# Fitting a nanobody to a bacterial tyrosine phosphatase

Acidic and basic side chains sit among aromatic and aliphatic ones on this patch of a bacterial protein-tyrosine-phosphatase. A binder has to cover greasy stretches of helix without stranding the polar groups beside them, which give up water when buried.

The target: MNILIVCTANINRSYMAERILKGHLKKGGEKHIHVSSAALLDMKGADADPVAAGLLMENGYDGSGHRSSFLTDRQIDQADLILVMENSQKRLVLDRFPKADGRVRLLKSYSENYSDADPDIQDPYRMSIYHYRVCFSEIYLSVQGLLESLSKRGQR

The starting nanobody: EVQLVESGGGLVQPGGSLRLSCAASGRLSNIIGMGWYRQAPGKGRELVAGINHGGDTTGYADSVKGRFTISRDNAKNTLYLQMNSLRPEDTAVYYCAFRKIVRRGRRVGFSEYWGQGTLVTVSS

This is the structural model for those sequences.
Amino acid sequence: MNILIVCTANINRSYMAERILKGHLKKGGEKHIHVSSAALLDMKGADADPVAAGLLMENGYDGSGHRSSFLTDRQIDQADLILVMENSQKRLVLDRFPKADGRVRLLKSYSENYSDADPDIQDPYRMSIYHYRVCFSEIYLSVQGLLESLSKRGQR
Amino acid sequence: EVQLVESGGGLVQPGGSLRLSCAASGRLSNIIGMGWYRQAPGKGRELVAGINHGGDTTGYADSVKGRFTISRDNAKNTLYLQMNSLRPEDTAVYYCAFRKIVRRGRRVGFSEYWGQGTLVTVSS
Repeated sequence: MNILIVCTANINRSYMAERILKGHLKKGGEKHIHVSSAALLDMKGADADPVAAGLLMENGYDGSGHRSSFLTDRQIDQADLILVMENSQKRLVLDRFPKADGRVRLLKSYSENYSDADPDIQDPYRMSIYHYRVCFSEIYLSVQGLLESLSKRGQR
Repeated sequence: EVQLVESGGGLVQPGGSLRLSCAASGRLSNIIGMGWYRQAPGKGRELVAGINHGGDTTGYADSVKGRFTISRDNAKNTLYLQMNSLRPEDTAVYYCAFRKIVRRGRRVGFSEYWGQGTLVTVSS
């Protein structure tokens, strides 16, 4: 199973989500689940945001070696599940890659306290450390819900 | 609501070893991560090592990688830092921190709890 996580620049939100999910899948022995991340904008291989990398590290996740990856047709073709941070990003992915229809979901929809009235994980870029930590926490909770969903599939 | 007490600091020669402990008490549910930080005189506080709640994934600052090991004992609610091959530049006050996720309705936030610190001096 291939999971592709997408945000605008792939230096904050999708980067953090990928690394948190990988960390827990490695622990759980889910060797058939592969995770990658990509950007809607071509950031020309930009490094991760240092604040996001620091948040990963201080919570015991591997933040090293990340380069932003521009979203390609091949990545879309290979993905079984495509996760986005915002409804607007879902529309952009489907506009650019209509073949992804039915495979694109909001990451936040996996959170236990998800509401259609508050569906997005907001971009923390250039905001305060408080905004980055809230973003990290929302992603963490959404990934925990995703992990529970993946575990139930494996049991059935 | 979380109290943290560091111990195990002291004076040690270069090349020596110390083991720091961080005893946690209080409301420990919903902890997602823990870490060690240090602050040398005249410098800002820097991350040394982090560990997730499950204790199975860790991160290290480049300056300590291969020399320091973070670990935890869930039964004792204690976080450890094993420091080997100590150098004079490791001299600092060492702090532990625990992080919790806080949810109030749809709002998501976090709380960060710090200990008082323990002094490590590496000198001849």

All structures and effects on binding here are computed predictions, not measurements. Numbering runs sequentially along each chain, without an antibody scheme. Each round makes replacements in the nanobody and compares the result with the parent, the best design so far.

## Round 1

With p.Arg99Trp in CDR3, predicted binding is about unchanged. Arg99 forms a salt bridge with target Glu58, whereas tryptophan rests against Glu58 and Arg133. Binder Glu112 loses its salt bridge to Arg133 but also escapes the like charge of Glu58, so the effects may cancel.

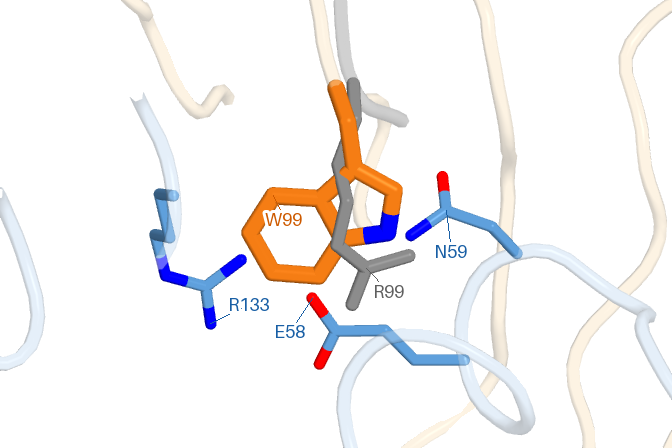
Position 99 in p.Arg99Trp, with the old side chain gray, the new one orange, and target Glu58, Asn59 and Arg133 blue. Dashes in these pictures mark polar contacts in a single prediction; the description keeps to bonds found in a majority of the models.

## Round 2

The CDR3 replacement p.Ile101Val is expected to hurt. Isoleucine spans Ser137, Tyr140 and Leu141 on a target helix, while valine, one carbon shorter, keeps only Leu141. Reach probably matters on this largely hydrophobic surface.

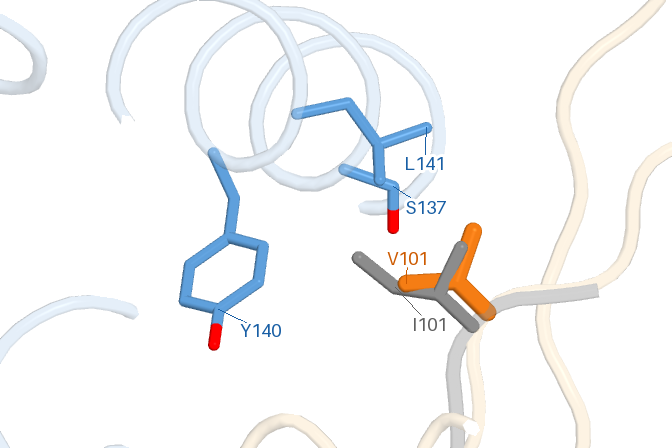
The p.Ile101Val replacement beside target Ser137, Tyr140 and Leu141.

## Round 3

In CDR2, p.Thr57Ser makes no real difference to the modelled interaction. Both residues carry a hydroxyl and hydrogen-bond to the backbone of target Gly60, so threonine's methyl group seems dispensable.

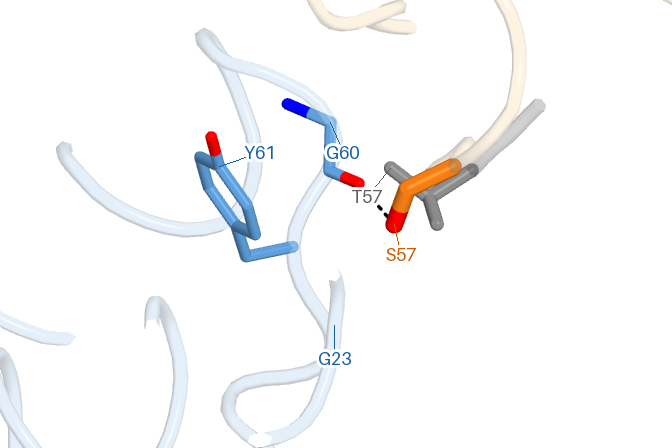
Target Gly23, Gly60 and Tyr61 around p.Thr57Ser.

## Round 4

The modelled interaction gets weaker with p.Phe110Val in CDR3. The phenyl ring lies against target Arg133, but valine only grazes that residue and Ser137. Binder Asp56 also loses its salt bridge to target Lys27. A flat ring plausibly suits arginine's broad face better than a short branch does.

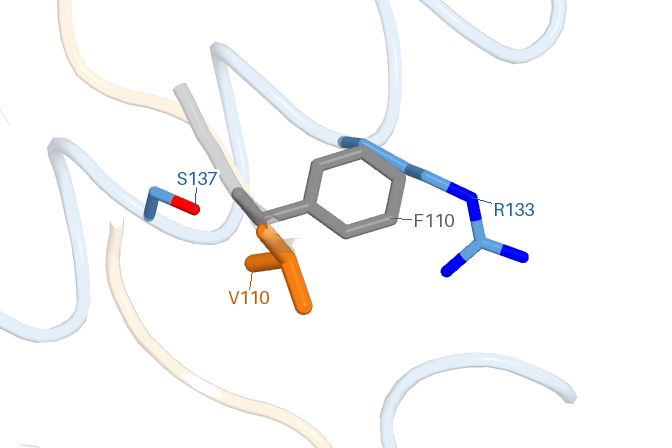
The p.Phe110Val replacement near target Arg133 and Ser137.

## Round 5

Next door, p.Gly109Glu brings a large predicted gain and enters the parent. Glycine skims target Ser137, and glutamate has no lasting target contact at all. The new contacts lie elsewhere: binder Ile32 meets target Asn59, Ile101 reaches target Phe136, and Arg103 forms a salt bridge with target Glu138. Replacing a flexible glycine may steady CDR3 in a useful shape.

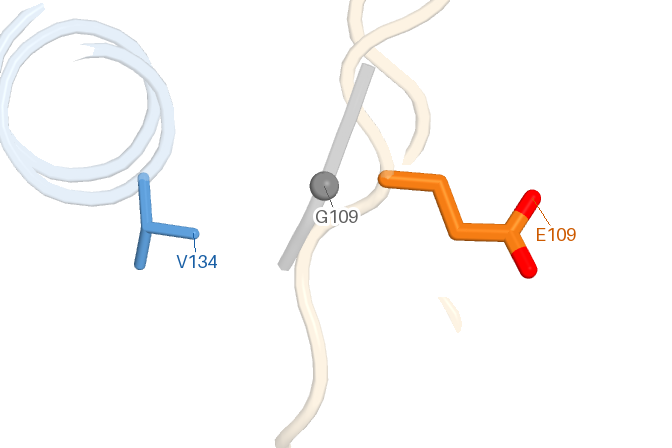
The p.Gly109Glu replacement, shown with target Val134.

## Round 6

In CDR1, p.Gly33Leu is predicted to destabilize the complex severely. Glycine sits at the edge of target Asn59, and leucine adds only glancing contact with Glu58. The nanobody shifts, making some new contacts, but its framework loses the Tyr37 hydrogen bond to target Glu58 and the Leu47 contact with target Met57. There seems to be no room for this side chain.

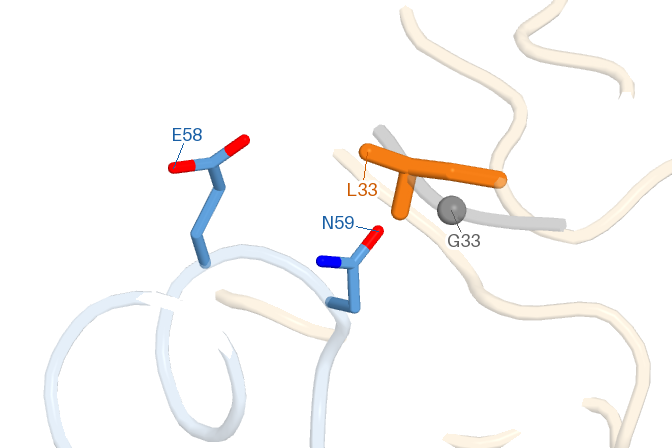
Target Glu58 and Asn59 beside p.Gly33Leu.

## Round 7

With p.Ile32His, also in CDR1, the nanobody is far less likely to bind, by the model. Isoleucine leans on target Asn59 and Tyr140. Histidine keeps Tyr140 and hydrogen-bonds to Asn59, while binder Val108 leaves target Ser137. These small changes hardly explain the size of the loss, though burying a polar ring may be costly.

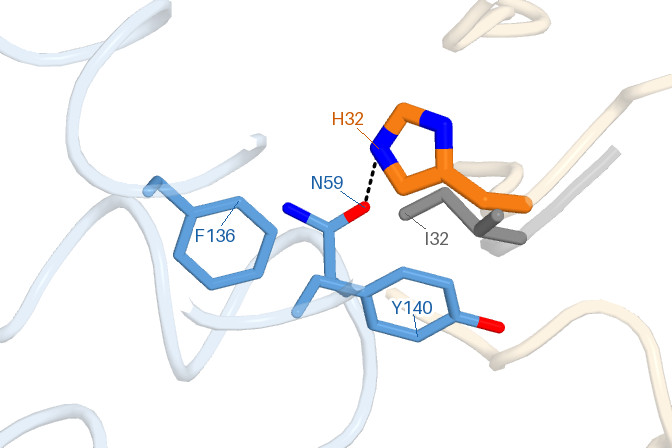
The p.Ile32His replacement among target Asn59, Phe136 and Tyr140.

## Round 8

The replacement p.Phe110Trp is predicted to be neutral. The larger ring keeps target Arg133 and adds Leu55 and Phe136. Taken with the valine result, this suggests that a ring is useful here but extra area alone earns little.

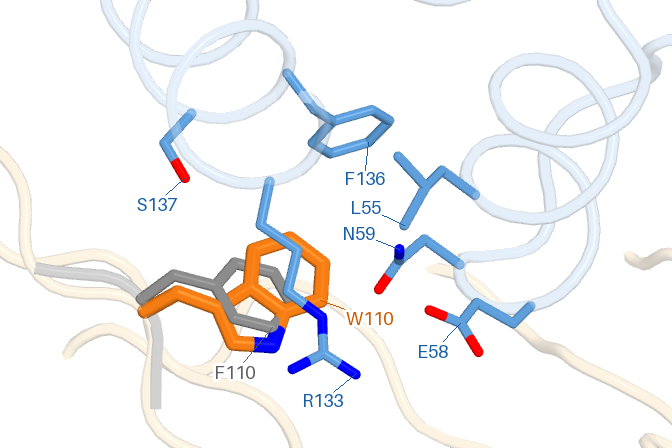
The p.Phe110Trp replacement with target Leu55, Glu58, Asn59, Arg133, Phe136 and Ser137.

## Round 9

In CDR2, p.Asp56Gly is expected to help, and it is carried forward. Aspartate rests against target Lys27, whereas glycine merely brushes Gly60. The loop rearranges its bonds: binder Gly54 hydrogen-bonds through its backbone to Lys27, and Asn52 takes over from Thr57 and Thr58 in bonding to the target's Gly60 backbone. Glycine's flexibility may let this loop settle more comfortably.

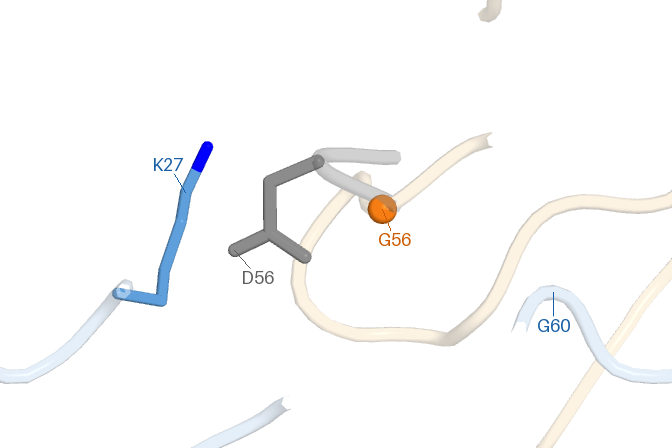
Target Lys27 and Gly60 near p.Asp56Gly.

## Round 10

The CDR3 combination p.Arg99Asn/p.Phe110Tyr/p.Glu112Gln is predicted to stabilize the complex and becomes the parent. Asn99 gives up arginine's salt bridge to target Glu58, keeps a hydrogen bond to that residue's backbone, and adds one to Asn59. Tyr110 retains target Arg133 and Phe136, gains Leu55, and hydrogen-bonds to Glu58 and Asn59.

Gln112 trades the salt bridge with target Arg133 for a hydrogen bond and removes a negative charge near Glu58. In CDR2, Thr57 and Thr58 regain the target's Gly60 backbone. Neutral polar groups may suit these mixed charges, but no single replacement can take the credit.

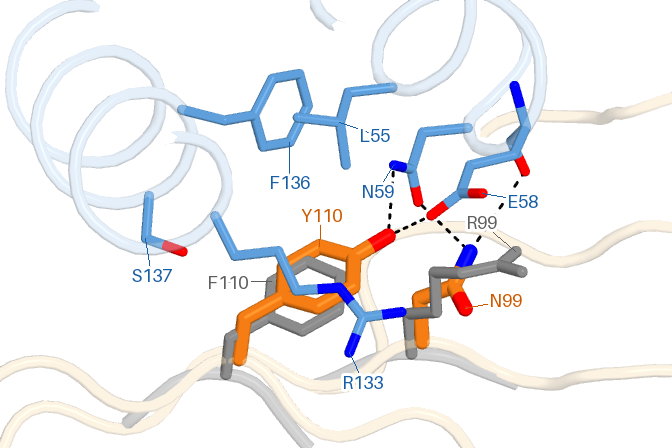
The p.Arg99Asn and p.Phe110Tyr replacements with target Leu55, Glu58, Asn59, Arg133, Phe136 and Ser137.

## Round 11

Back in CDR1, p.Gly33Tyr gives a large predicted loss. Unlike glycine, tyrosine presses against target Glu58, Asn59 and Gly60. As with leucine, however, the nanobody moves, breaking the Tyr37 bond to target Glu58 and the Leu47 contact with target Met57. Bulk here apparently levers the framework away.

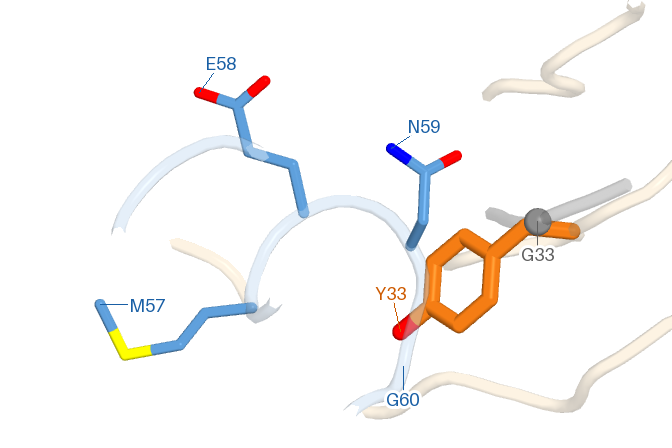
Target Met57, Glu58, Asn59 and Gly60 around p.Gly33Tyr.

## Round 12

Predicted binding holds level with p.Asn52Pro/p.Gly56Asp/p.Arg103Leu, so the parent stays. In CDR2, proline cannot donate a backbone hydrogen bond, and it trades the link to target Asn59 for contact with Gly60 and Tyr61. The restored Asp56 only skims the target. In CDR3, Leu103 keeps target Asn113 and Leu141 but drops arginine's bonds to Ser111 and Glu138. Individual gains and losses could be masking each other.

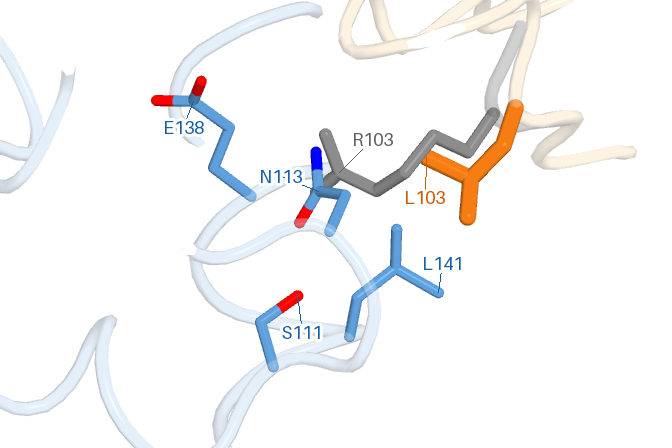
The p.Arg103Leu replacement with target Ser111, Asn113, Glu138 and Leu141.

## Round 13

Tried on the current parent, p.Thr57Ser again leaves the modelled interaction much the same. Serine loses threonine's contact with target Gly23 but preserves the hydrogen bond to the Gly60 backbone, and binder Asn52 picks up target Tyr61.

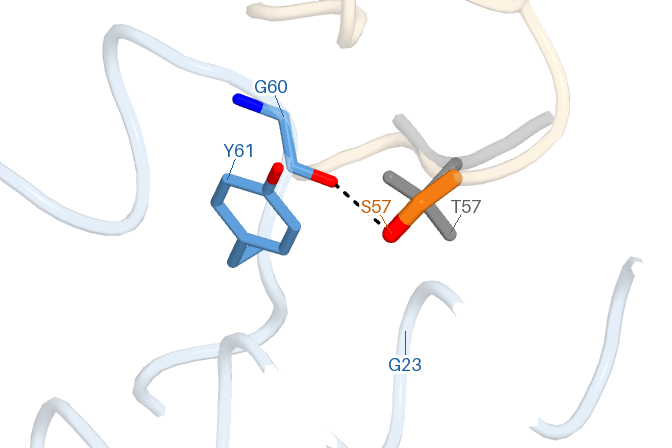
The p.Thr57Ser replacement near target Gly23, Gly60 and Tyr61.

## Round 14

At the start of CDR2, p.Gly50Ser is expected neither to help nor to hurt. Glycine has only faint contacts, while serine hydrogen-bonds to the backbone of target Met57 and nestles against Glu58. Meanwhile binder Tyr37 loses its bond to Glu58, and binder Thr58 its bond to target Gly60, which looks like an even trade.

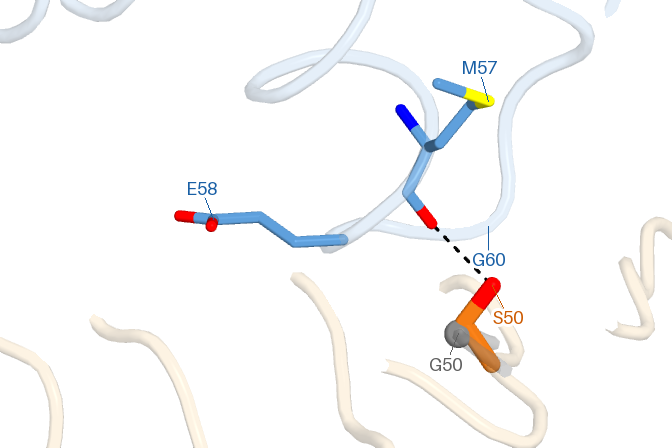
Target Met57, Glu58 and Gly60 beside p.Gly50Ser.

## Round 15

With p.Ile101Trp, the nanobody is about as likely to bind, by the model. Tryptophan keeps target Tyr140 and Leu141 but gives up Phe136 and Ser137, and binder Arg107 gains a hydrogen bond to target Tyr130. Since valine lost Tyr140 and fared worse, reaching that ring may be what counts.

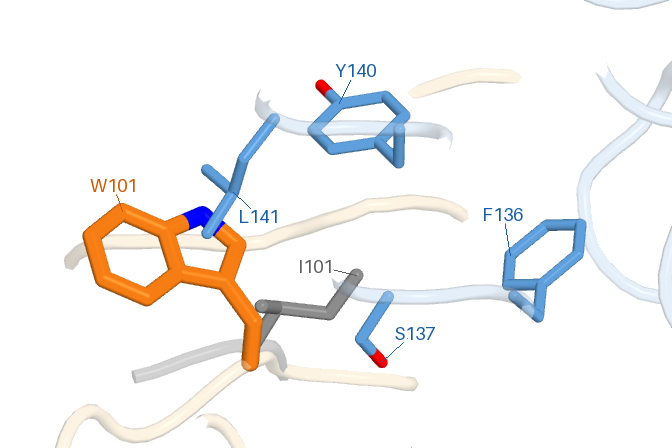
The p.Ile101Trp replacement with target Phe136, Ser137, Tyr140 and Leu141.

## Round 16

The modelled interaction gets much weaker with p.Ile51Arg/p.Asn52Ala/p.Tyr110Pro. In CDR2, Arg51 touches the target only lightly, as isoleucine did, and Ala52 keeps the backbone bond to target Asn59. Pro110 contacts target Tyr130, Arg133 and Val134, abandoning Leu55, Phe136 and the hydrogen bonds to Glu58 and Asn59. Binder Asn99 also loses the Glu58 backbone. Removing tyrosine is a plausible cause, but the three effects cannot be separated.

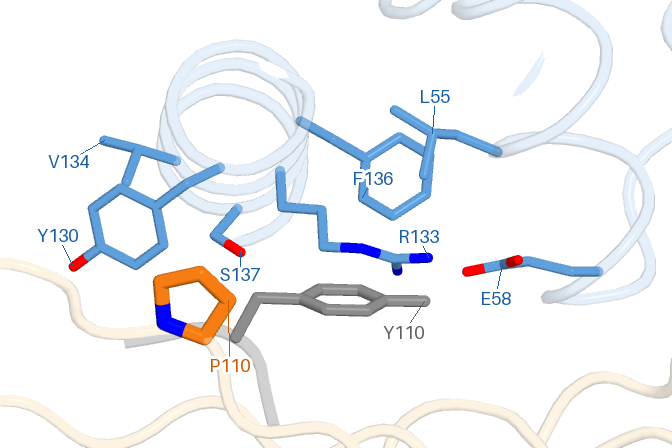
The p.Tyr110Pro replacement with target Leu55, Glu58, Tyr130, Arg133, Val134, Phe136 and Ser137.

## What the predictions favor

The best design comes from round 10 and carries p.Asp56Gly/p.Arg99Asn/p.Gly109Glu/p.Phe110Tyr/p.Glu112Gln. Its interface is modelled with confidence, and it is far more likely to bind than the starting nanobody, by the model.

Its sequence: EVQLVESGGGLVQPGGSLRLSCAASGRLSNIIGMGWYRQAPGKGRELVAGINHGGGTTGYADSVKGRFTISRDNAKNTLYLQMNSLRPEDTAVYYCAFNKIVRRGRRVEYSQYWGQGTLVTVSS

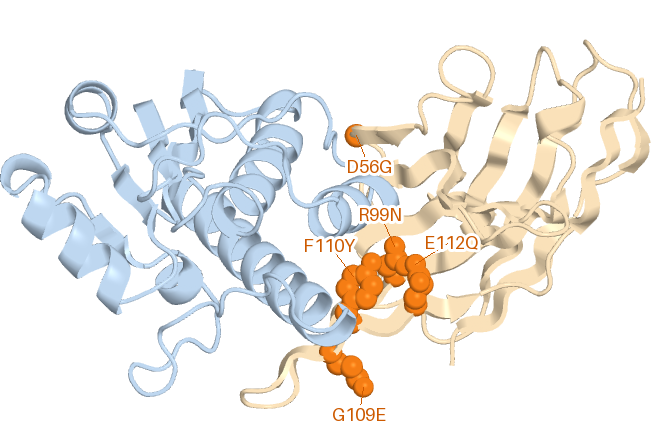
The final complex, with the target pale blue, the binder pale orange, and side chains that differ from the start as orange spheres.

Two target surfaces carry the interface. The stretch from Met57 to Gly60 takes hydrogen bonds from binder Tyr37, Asn99, Tyr110, a hydroxyl at 57, and the backbone at 52 and 58. The helix from Arg133 to Leu141 takes mostly nonpolar contact from binder Ile32, Ile101, Val108 and the ring at 110, with Arg103 and Gln112 meeting its charges.

In the binder, the predictions favor isoleucine over histidine at 32, a hydrophobic side chain long enough to reach target Tyr140 at 101, and an aromatic ring at 110. They also favor Gly56, Glu109 despite its lack of steady target contact, and Asn99, Tyr110 and Gln112 as a set. Above all, they argue against bulk at 33, where both alternatives to glycine displace the nanobody.